# Side-chain changes in a nanobody against a fructose-like EIIB component

The target was PTS system fructose-like EIIB component 2 from Escherichia coli O6:H1.

Target sequence: MTKIIAVTACPSGVAHTYMAAEALESAAKAKGWEVKVETQGSIGLENELTAEDVASADMVILTKDIGIKFEERFAGKTIVRVNISDAVKRADAIMSKIEAHLAQTA

Starting nanobody, numbered sequentially along the chain: QVQLVESGGGLVQAGGSLRLSCAASGSTGIIYGMGWYRQAPGKQRELVAAIKYNGRTDYADSVKGRFTISRGNAKNTVYLQMNSLSVEDTAVYYCAAEYLKIYDGYLDDEPTTYWGQGTQVTVSS

Here is the predicted structure of the unmutated complex.
Amino acid sequence: MTKIIAVTACPSGVAHTYMAAEALESAAKAKGWEVKVETQGSIGLENELTAEDVASADMVILTKDIGIKFEERFAGKTIVRVNISDAVKRADAIMSKIEAHLAQTA
Amino acid sequence: QVQLVESGGGLVQAGGSLRLSCAASGSTGIIYGMGWYRQAPGKQRELVAAIKYNGRTDYADSVKGRFTISRGNAKNTVYLQMNSLSVEDTAVYYCAAEYLKIYDGYLDDEPTTYWGQGTQVTVSS
């Protein structure tokens, strides 16, 4: 089973951070994929990715609007960087690009 | 560098058929989609047919039912079967490939389109 992990963060640390997390989760689940999304909002890190989550993940999605705390955790992984607005509005398209990648690298 | 090589063009009588082939090479990225465009003299390049990584196809209305796009066993090859050709199909046909590239561990989230050199298709009445 494909496993996706993601981190969302935005400059204000409020609604878009959580909306993007929800949209990415829904889009990955629609593909039948396992998914875990950490948010780095104004109240701190929530749903923090563990070392096991990272080790078992097939793809990492990071928002690029601001820097992600502890990004070094993802060294060696294939990463998709996305604008948070695209994660909110076009999560399905993001998952299709990941699907194309996984199908050709498996 | 990505290179696209078309073949199969030529001169054919109206009502005839041609099969175009295109092979992509020289890339470390992944193919998100491939397709065929055409350009007649004095006209803009237009989509003829496309096929995505998941097998979904799209056709221009003017070729539906006459042209068929397919992918070869190798995912880097695409074919265009053109049946019931008419003079209006005369054009240079270009292969296009959309790539997602890996860059310092990052998968590019916007596909890059590469174009072949083109192959002439001429339909005589």

All structures and binding outcomes described here were computed, and none was measured by experiment.

(1) The first design combined I30W and D109Q. Binder I30, in CDR1, lay against target A100, H101 and Q104, while D109, in CDR3, sat near the like-charged target D86 and hydrogen-bonded to K97 through its backbone. The pair was predicted to be severely damaging, leaving the start as the running best. The model could not place the binder reliably, and neither change could be blamed individually.

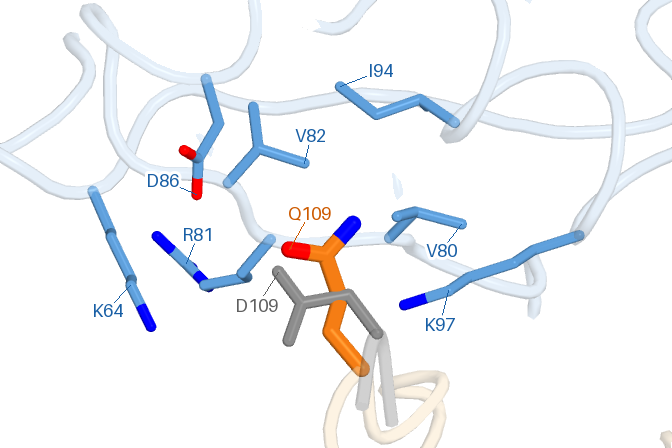
D109Q near target D86, I94 and K97, with the old side chain gray, the new one orange and target residues blue. Dashes in these pictures mark polar contacts in a single prediction; the text counts only contacts that most of the models share.

(2) D109Y was paired with Y32E, which replaced a CDR1 tyrosine resting on target K97 and A100. By the model, this design was far less likely to bind than the start. No dependable complex emerged. Exchanging a ring for a charge may have weakened packing on the target helix, although that change was not isolated.

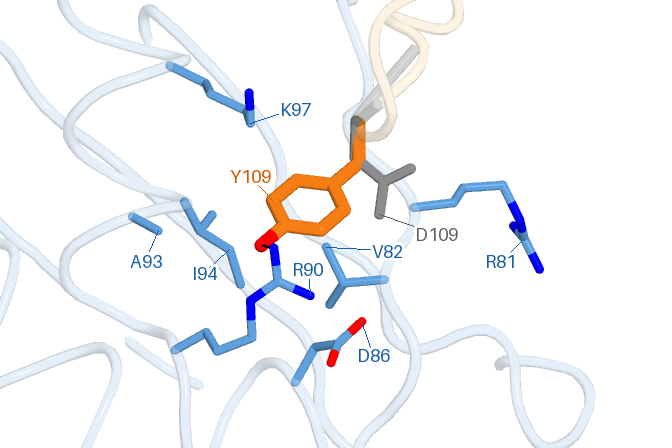
D109Y with target V82, D86, I94 and K97.

(3) Y106H and P111F both altered CDR3. Binder Y106 had hydrogen-bonded to target E71 and R81 and leaned on I79 and R81, whereas P111 only grazed target K97. The design underperformed badly in silico and was dropped. Its placement was uncertain, possibly because the shorter histidine could not reproduce the tyrosine's contacts.

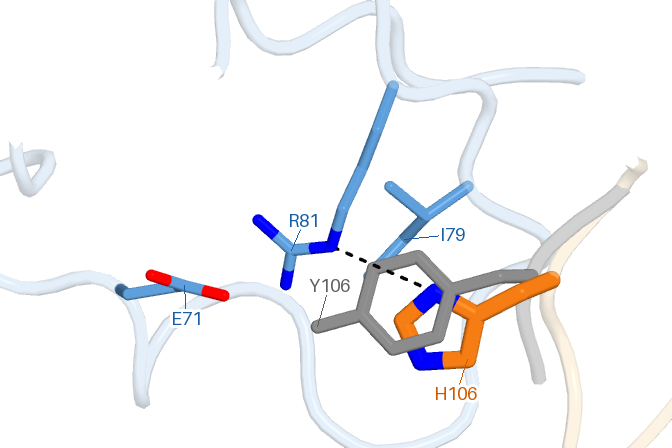
Y106H with target E71, I79 and R81.

(4) I102Y and G105N changed a CDR3 isoleucine touching target H101 and a glycine whose backbone hydrogen-bonded to that of target I79. The pair was predicted to be advantageous and became the running best. Y102 reached target T78 as well as H101, N105 kept the backbone bond, and contact with target V80 passed from binder L107 to D109. The larger ring may have helped, but the changes were only assessed together here.

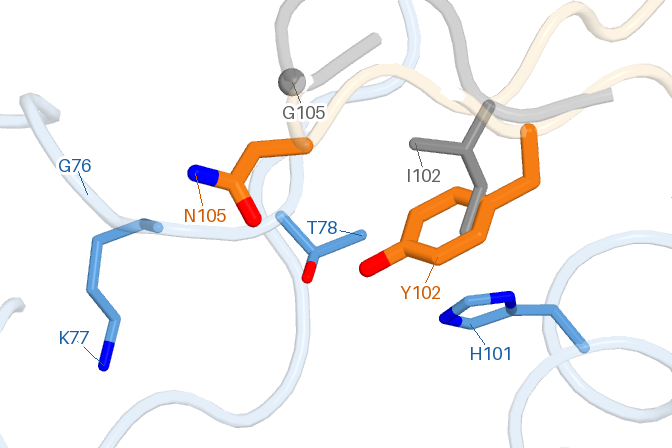
G105N and I102Y with target G76, K77, T78 and H101.

(5) Y53T was combined with L100E. Binder Y53, in CDR2, covered target S96, E99 and A100 and hydrogen-bonded to E99 and the S96 backbone; binder L100, in CDR3, touched target K97. The design fell far short of the running best in silico. No credible binding arrangement was found, perhaps because both changes removed packing surface from the same helix.

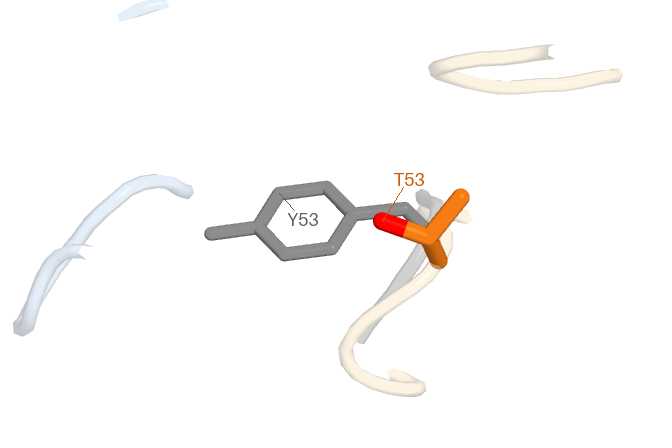
Y53T, with the old binder laid onto the new pose and no target residue near enough to draw.

(6) L100Y alone replaced the leucine lying against target K97. It was predicted to be highly damaging and was discarded. The complex was too uncertain to interpret, but the result suggested that this site could not accommodate a bulky, rigid ring.

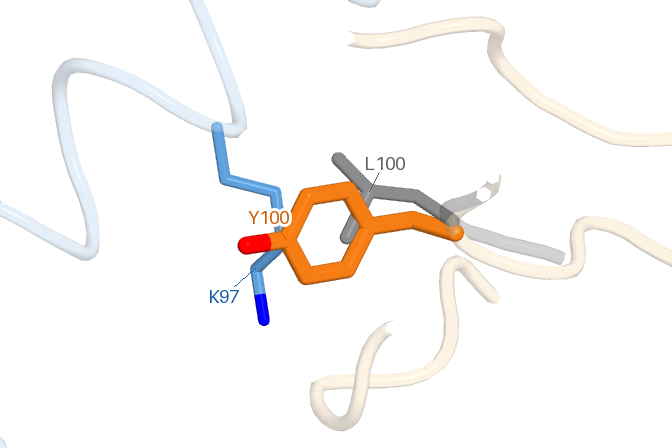
L100Y with target K97.

(7) I31Q altered a CDR1 residue whose backbone hydrogen-bonded to target Q104, and Y53L replaced the ring over target S96, E99 and A100. The model made this design much less likely to bind than the running best and could not position it with confidence. Leucine cannot make tyrosine's side-chain hydrogen bonds, which may have contributed.

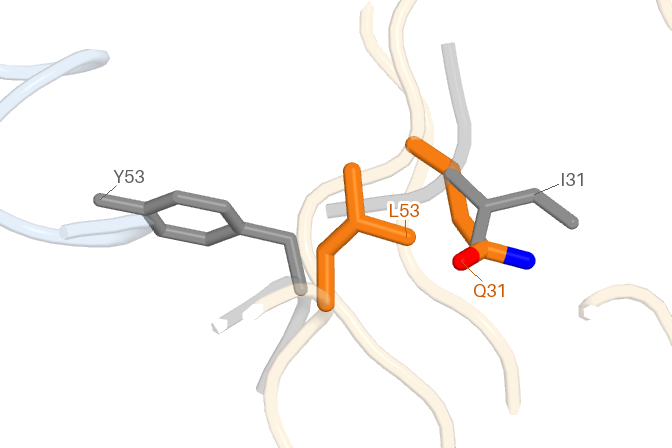
Y53L and I31Q, with the old binder superimposed on the new pose and no target residue within drawing range.

(8) I31T and L100E revisited the binder residues contacting target Q104 and K97, respectively. The design greatly underperformed the running best in silico and gave no reliable complex. As in design 5, placing glutamate beside the target lysine brought no evident benefit, though a second change obscured its effect each time.

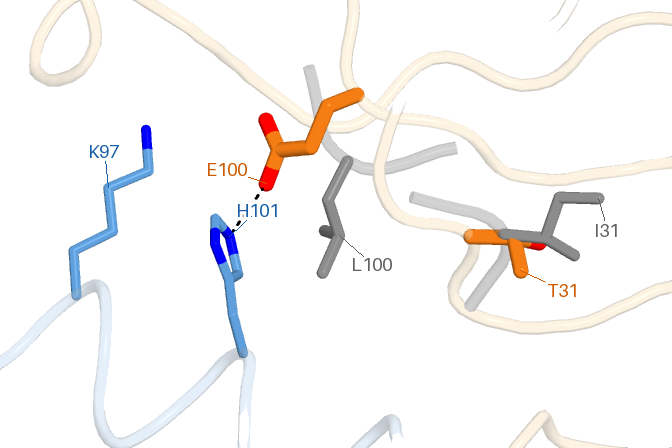
L100E and I31T near target K97 and H101, with the old binder laid onto the new pose.

(9) N105G restored glycine at the position paired with the backbone of target I79. The reversion was predicted to be damaging, so N105 stayed. The backbone bond survived, and binder Y53 and Y102 gained hydrogen bonds to target S96 and T78. However, binder D109 lost target V80, and binder E110 approached the like-charged target D86. Those shifts may have outweighed the gains.

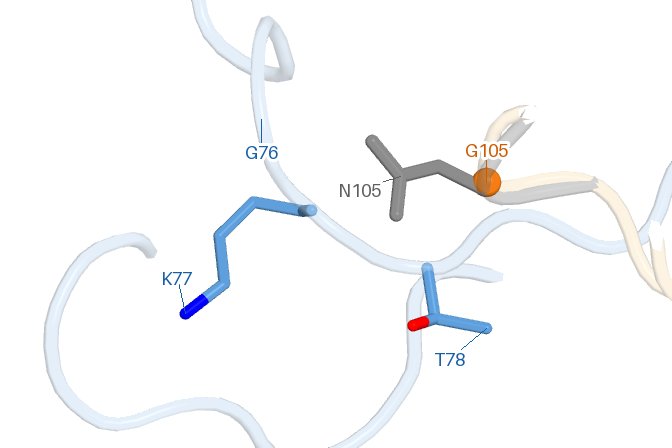
N105G with target G76, K77 and T78.

(10) N105G was next paired with D109Y, replacing the aspartate that touched target V80, bonded to K97 through its backbone and sat near D86. This design outperformed the running best in silico and replaced it. Y109 lay against target V80, R81, V82, D86, I94 and K97 and hydrogen-bonded to D86, while binder L107 gained target I98. Only D109Y separated this design from design 9, so it earned the credit, probably by filling space and relieving repulsion. That also made Y32E the likelier cause of the result in design 2.

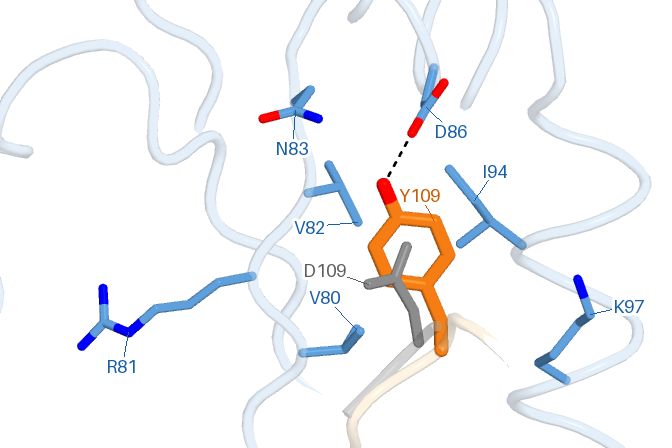
D109Y with target V80, R81, V82, D86, I94 and K97.

(11) Y102K replaced the ring spanning target T78 and H101. By the model, the design was less likely to bind, and Y102 was retained. Lysine kept H101 but lost T78, and binder L107 exchanged target M59 and I98 for V80. A new hydrogen bond from binder K75 to the target A103 backbone apparently did not offset the reduced packing.

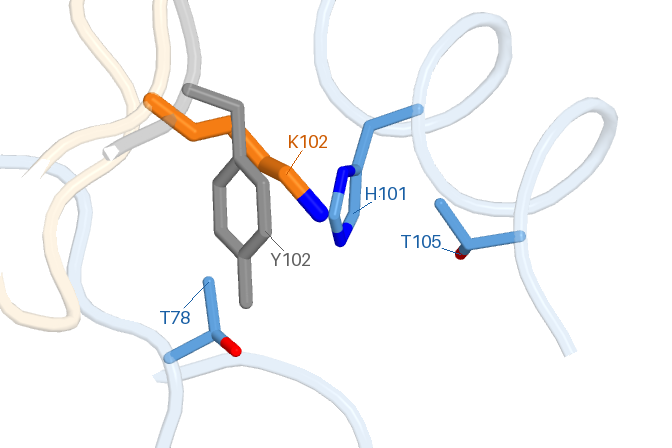
Y102K with target T78, H101 and T105.

(12) L107Y enlarged a CDR3 leucine that nestled against target M59, I98 and H101 and paired with the I79 backbone. The change was predicted to be very damaging and was rejected. No trustworthy pose remained, possibly because tyrosine crowded this largely nonpolar site and disturbed the backbone pairing.

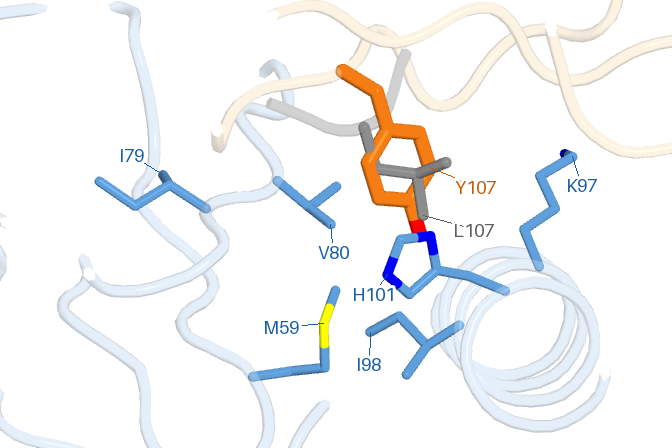
L107Y with target M59, I79, V80, I98 and H101.

(13) Y109L replaced the tyrosine that bonded to target D86 and lay between the V80–V82 strand and the helix bearing I94 and K97. It was predicted to be tolerated, with about the same result, and Y109 stayed. Leucine retained target V80, I94 and K97 and made a backbone hydrogen bond to K97, but lost the bond to D86. Uncharged bulk therefore seemed more important than the hydroxyl.

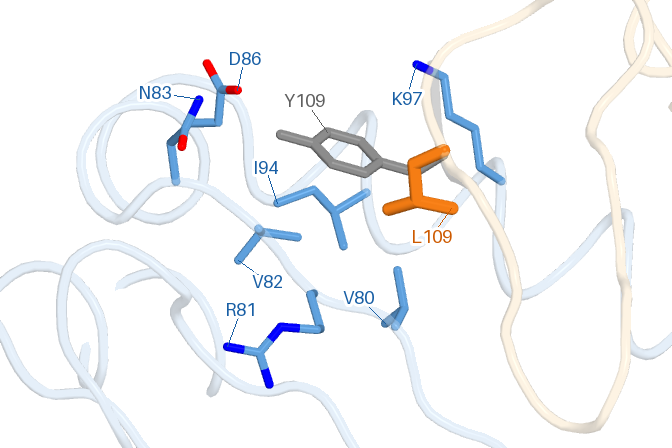
Y109L with target V80, D86, I94 and K97.

(14) G105Q added a side chain where glycine had offered only its backbone bond to target I79. The model rated this design more likely to bind, and it became the running best. Q105 kept that bond, rested on I79 and hydrogen-bonded to the backbones of target F74 and K77, plausibly anchoring CDR3. Binder Y102 lost target T78 but gained a hydrogen bond to H101, and binder L107 traded target I98 for V80.

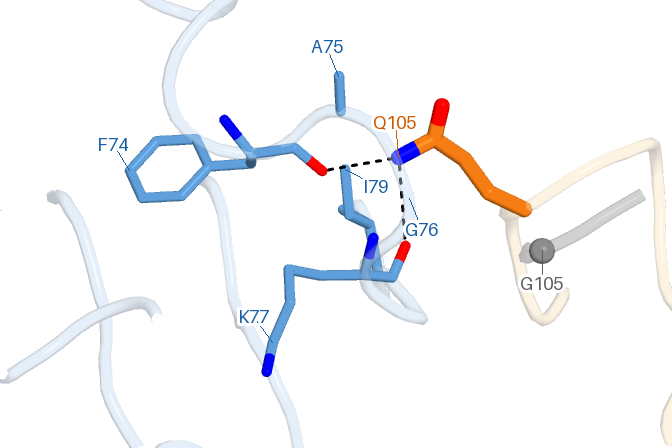
G105Q with target F74, K77 and I79.

(15) Y102L and Y109R removed the binder tyrosines bonded to target H101 and D86, respectively. The design underperformed by a wide margin in silico and was dropped. L102 merely brushed target T78. R109 formed a salt bridge with target D86 and touched V82, but lost V80, R81, I94 and K97. Charge pairing apparently could not compensate for the packing lost across both sites.

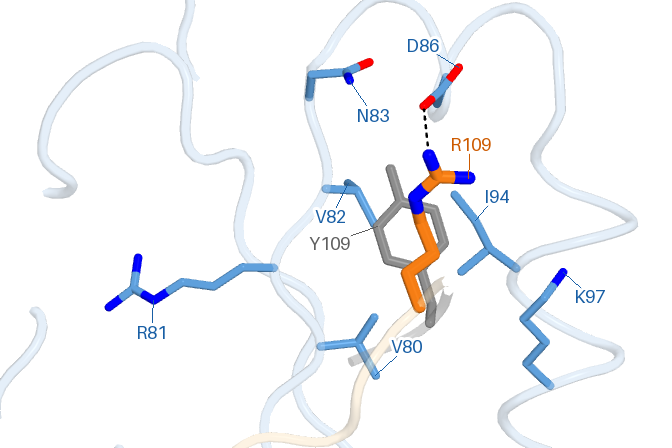
Y109R with target V80, V82, D86, I94 and K97.

(16) Q105N shortened the amide side chain that touched target I79 and reached the F74 and K77 backbones. The design performed about equally in silico, and Q105 was kept. Asparagine retained only the backbone bond to I79, suggesting that glutamine's extra bonds were dispensable. The contacts did not clearly explain why both amides fared better than glycine.

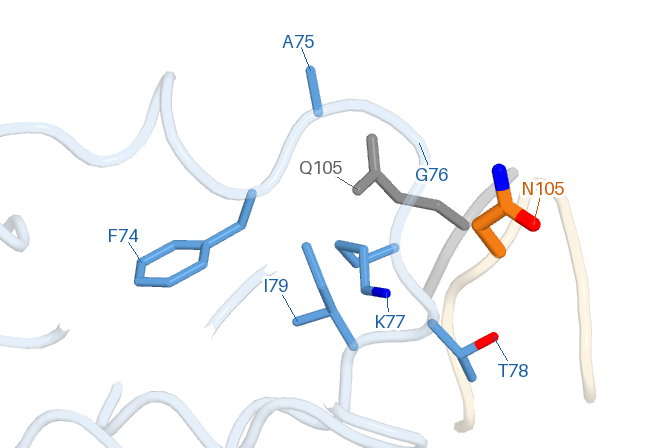
Q105N with target F74, K77, T78 and I79.

(17) Q105D and L107H changed both binder residues paired with the target I79 backbone; L107 also touched target V80 and H101. The combination was predicted to be strongly damaging and was not kept. The binding geometry was unresolved. A negative charge near backbone carbonyls, a polar ring in a nonpolar site, or both could have been responsible.

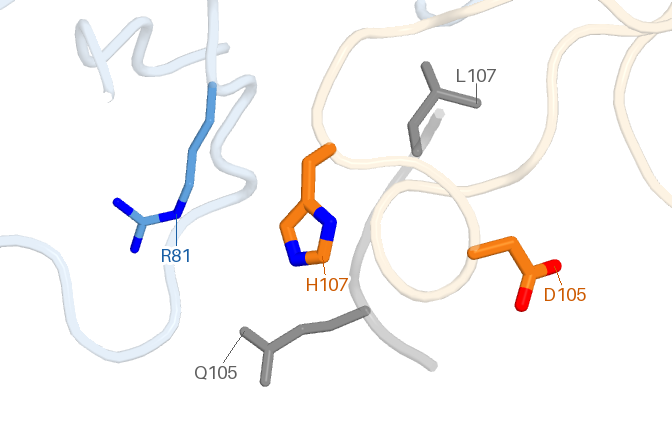
L107H and Q105D with target R81, the old binder laid onto the new pose.

(18) Y53L alone replaced the tyrosine covering target S96, E99 and A100 and bonded to S96 and E99. By the model, this design was far less likely to bind than the running best, and its placement was unreliable. Together with designs 5 and 7, it suggested that the site needed the ring, its hydroxyl or both.

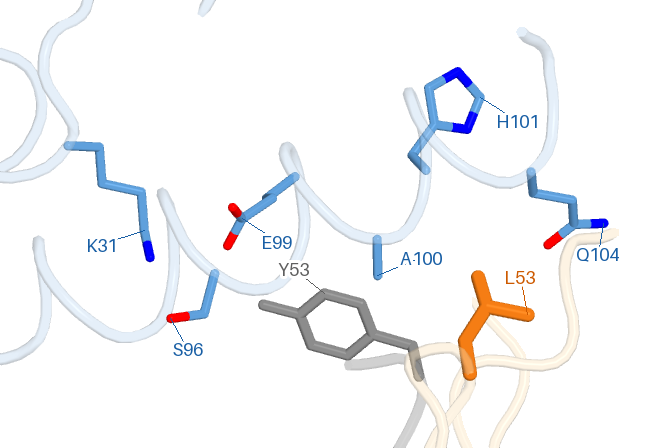
Y53L with target S96, E99 and A100.

Design 14 was the best overall. Carrying I102Y, G105Q and D109Y, it far outperformed the start in silico and had a confidently predicted interface.

Final sequence: QVQLVESGGGLVQAGGSLRLSCAASGSTGIIYGMGWYRQAPGKQRELVAAIKYNGRTDYADSVKGRFTISRGNAKNTVYLQMNSLSVEDTAVYYCAAEYLKYYDQYLDYEPTTYWGQGTQVTVSS

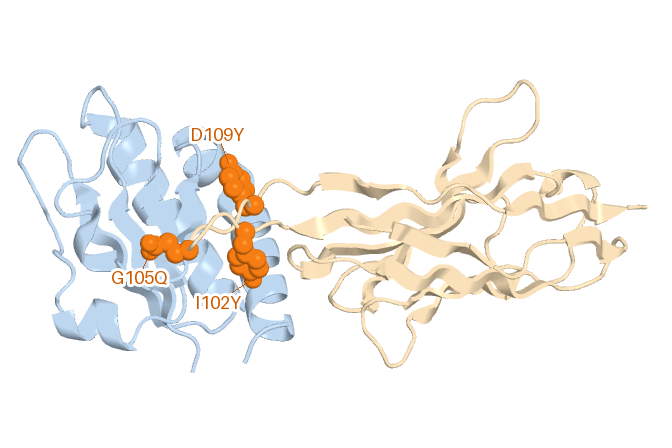
The final complex, with the target pale blue, the binder pale orange and side chains differing from the start as orange spheres.

The predictions favored a binder that engaged both the target's I79–V82 strand and its helix from I94 to Q104. Along the strand, binder positions 105 and 107 supplied backbone pairing with target I79, with glutamine or asparagine preferred at 105 and leucine at 107. Between them, binder Y106 covered target I79 and R81. Position 109 favored a large uncharged side chain, tyrosine or leucine, over an aspartate beside target D86.

Along the helix, the model favored tyrosine at binder positions 53 and 102 and leucine at 100. Binder I30, I31 and Y32 also contacted the helix, but like Y106 and P111 they were changed only in pairs, so the case for keeping each was less certain.

The predictions argued against enlarging binder L100 or L107 to tyrosine, and against leucine at 53 or lysine at 102. Every design that replaced a packing side chain with a charged one underperformed, even when a salt bridge formed.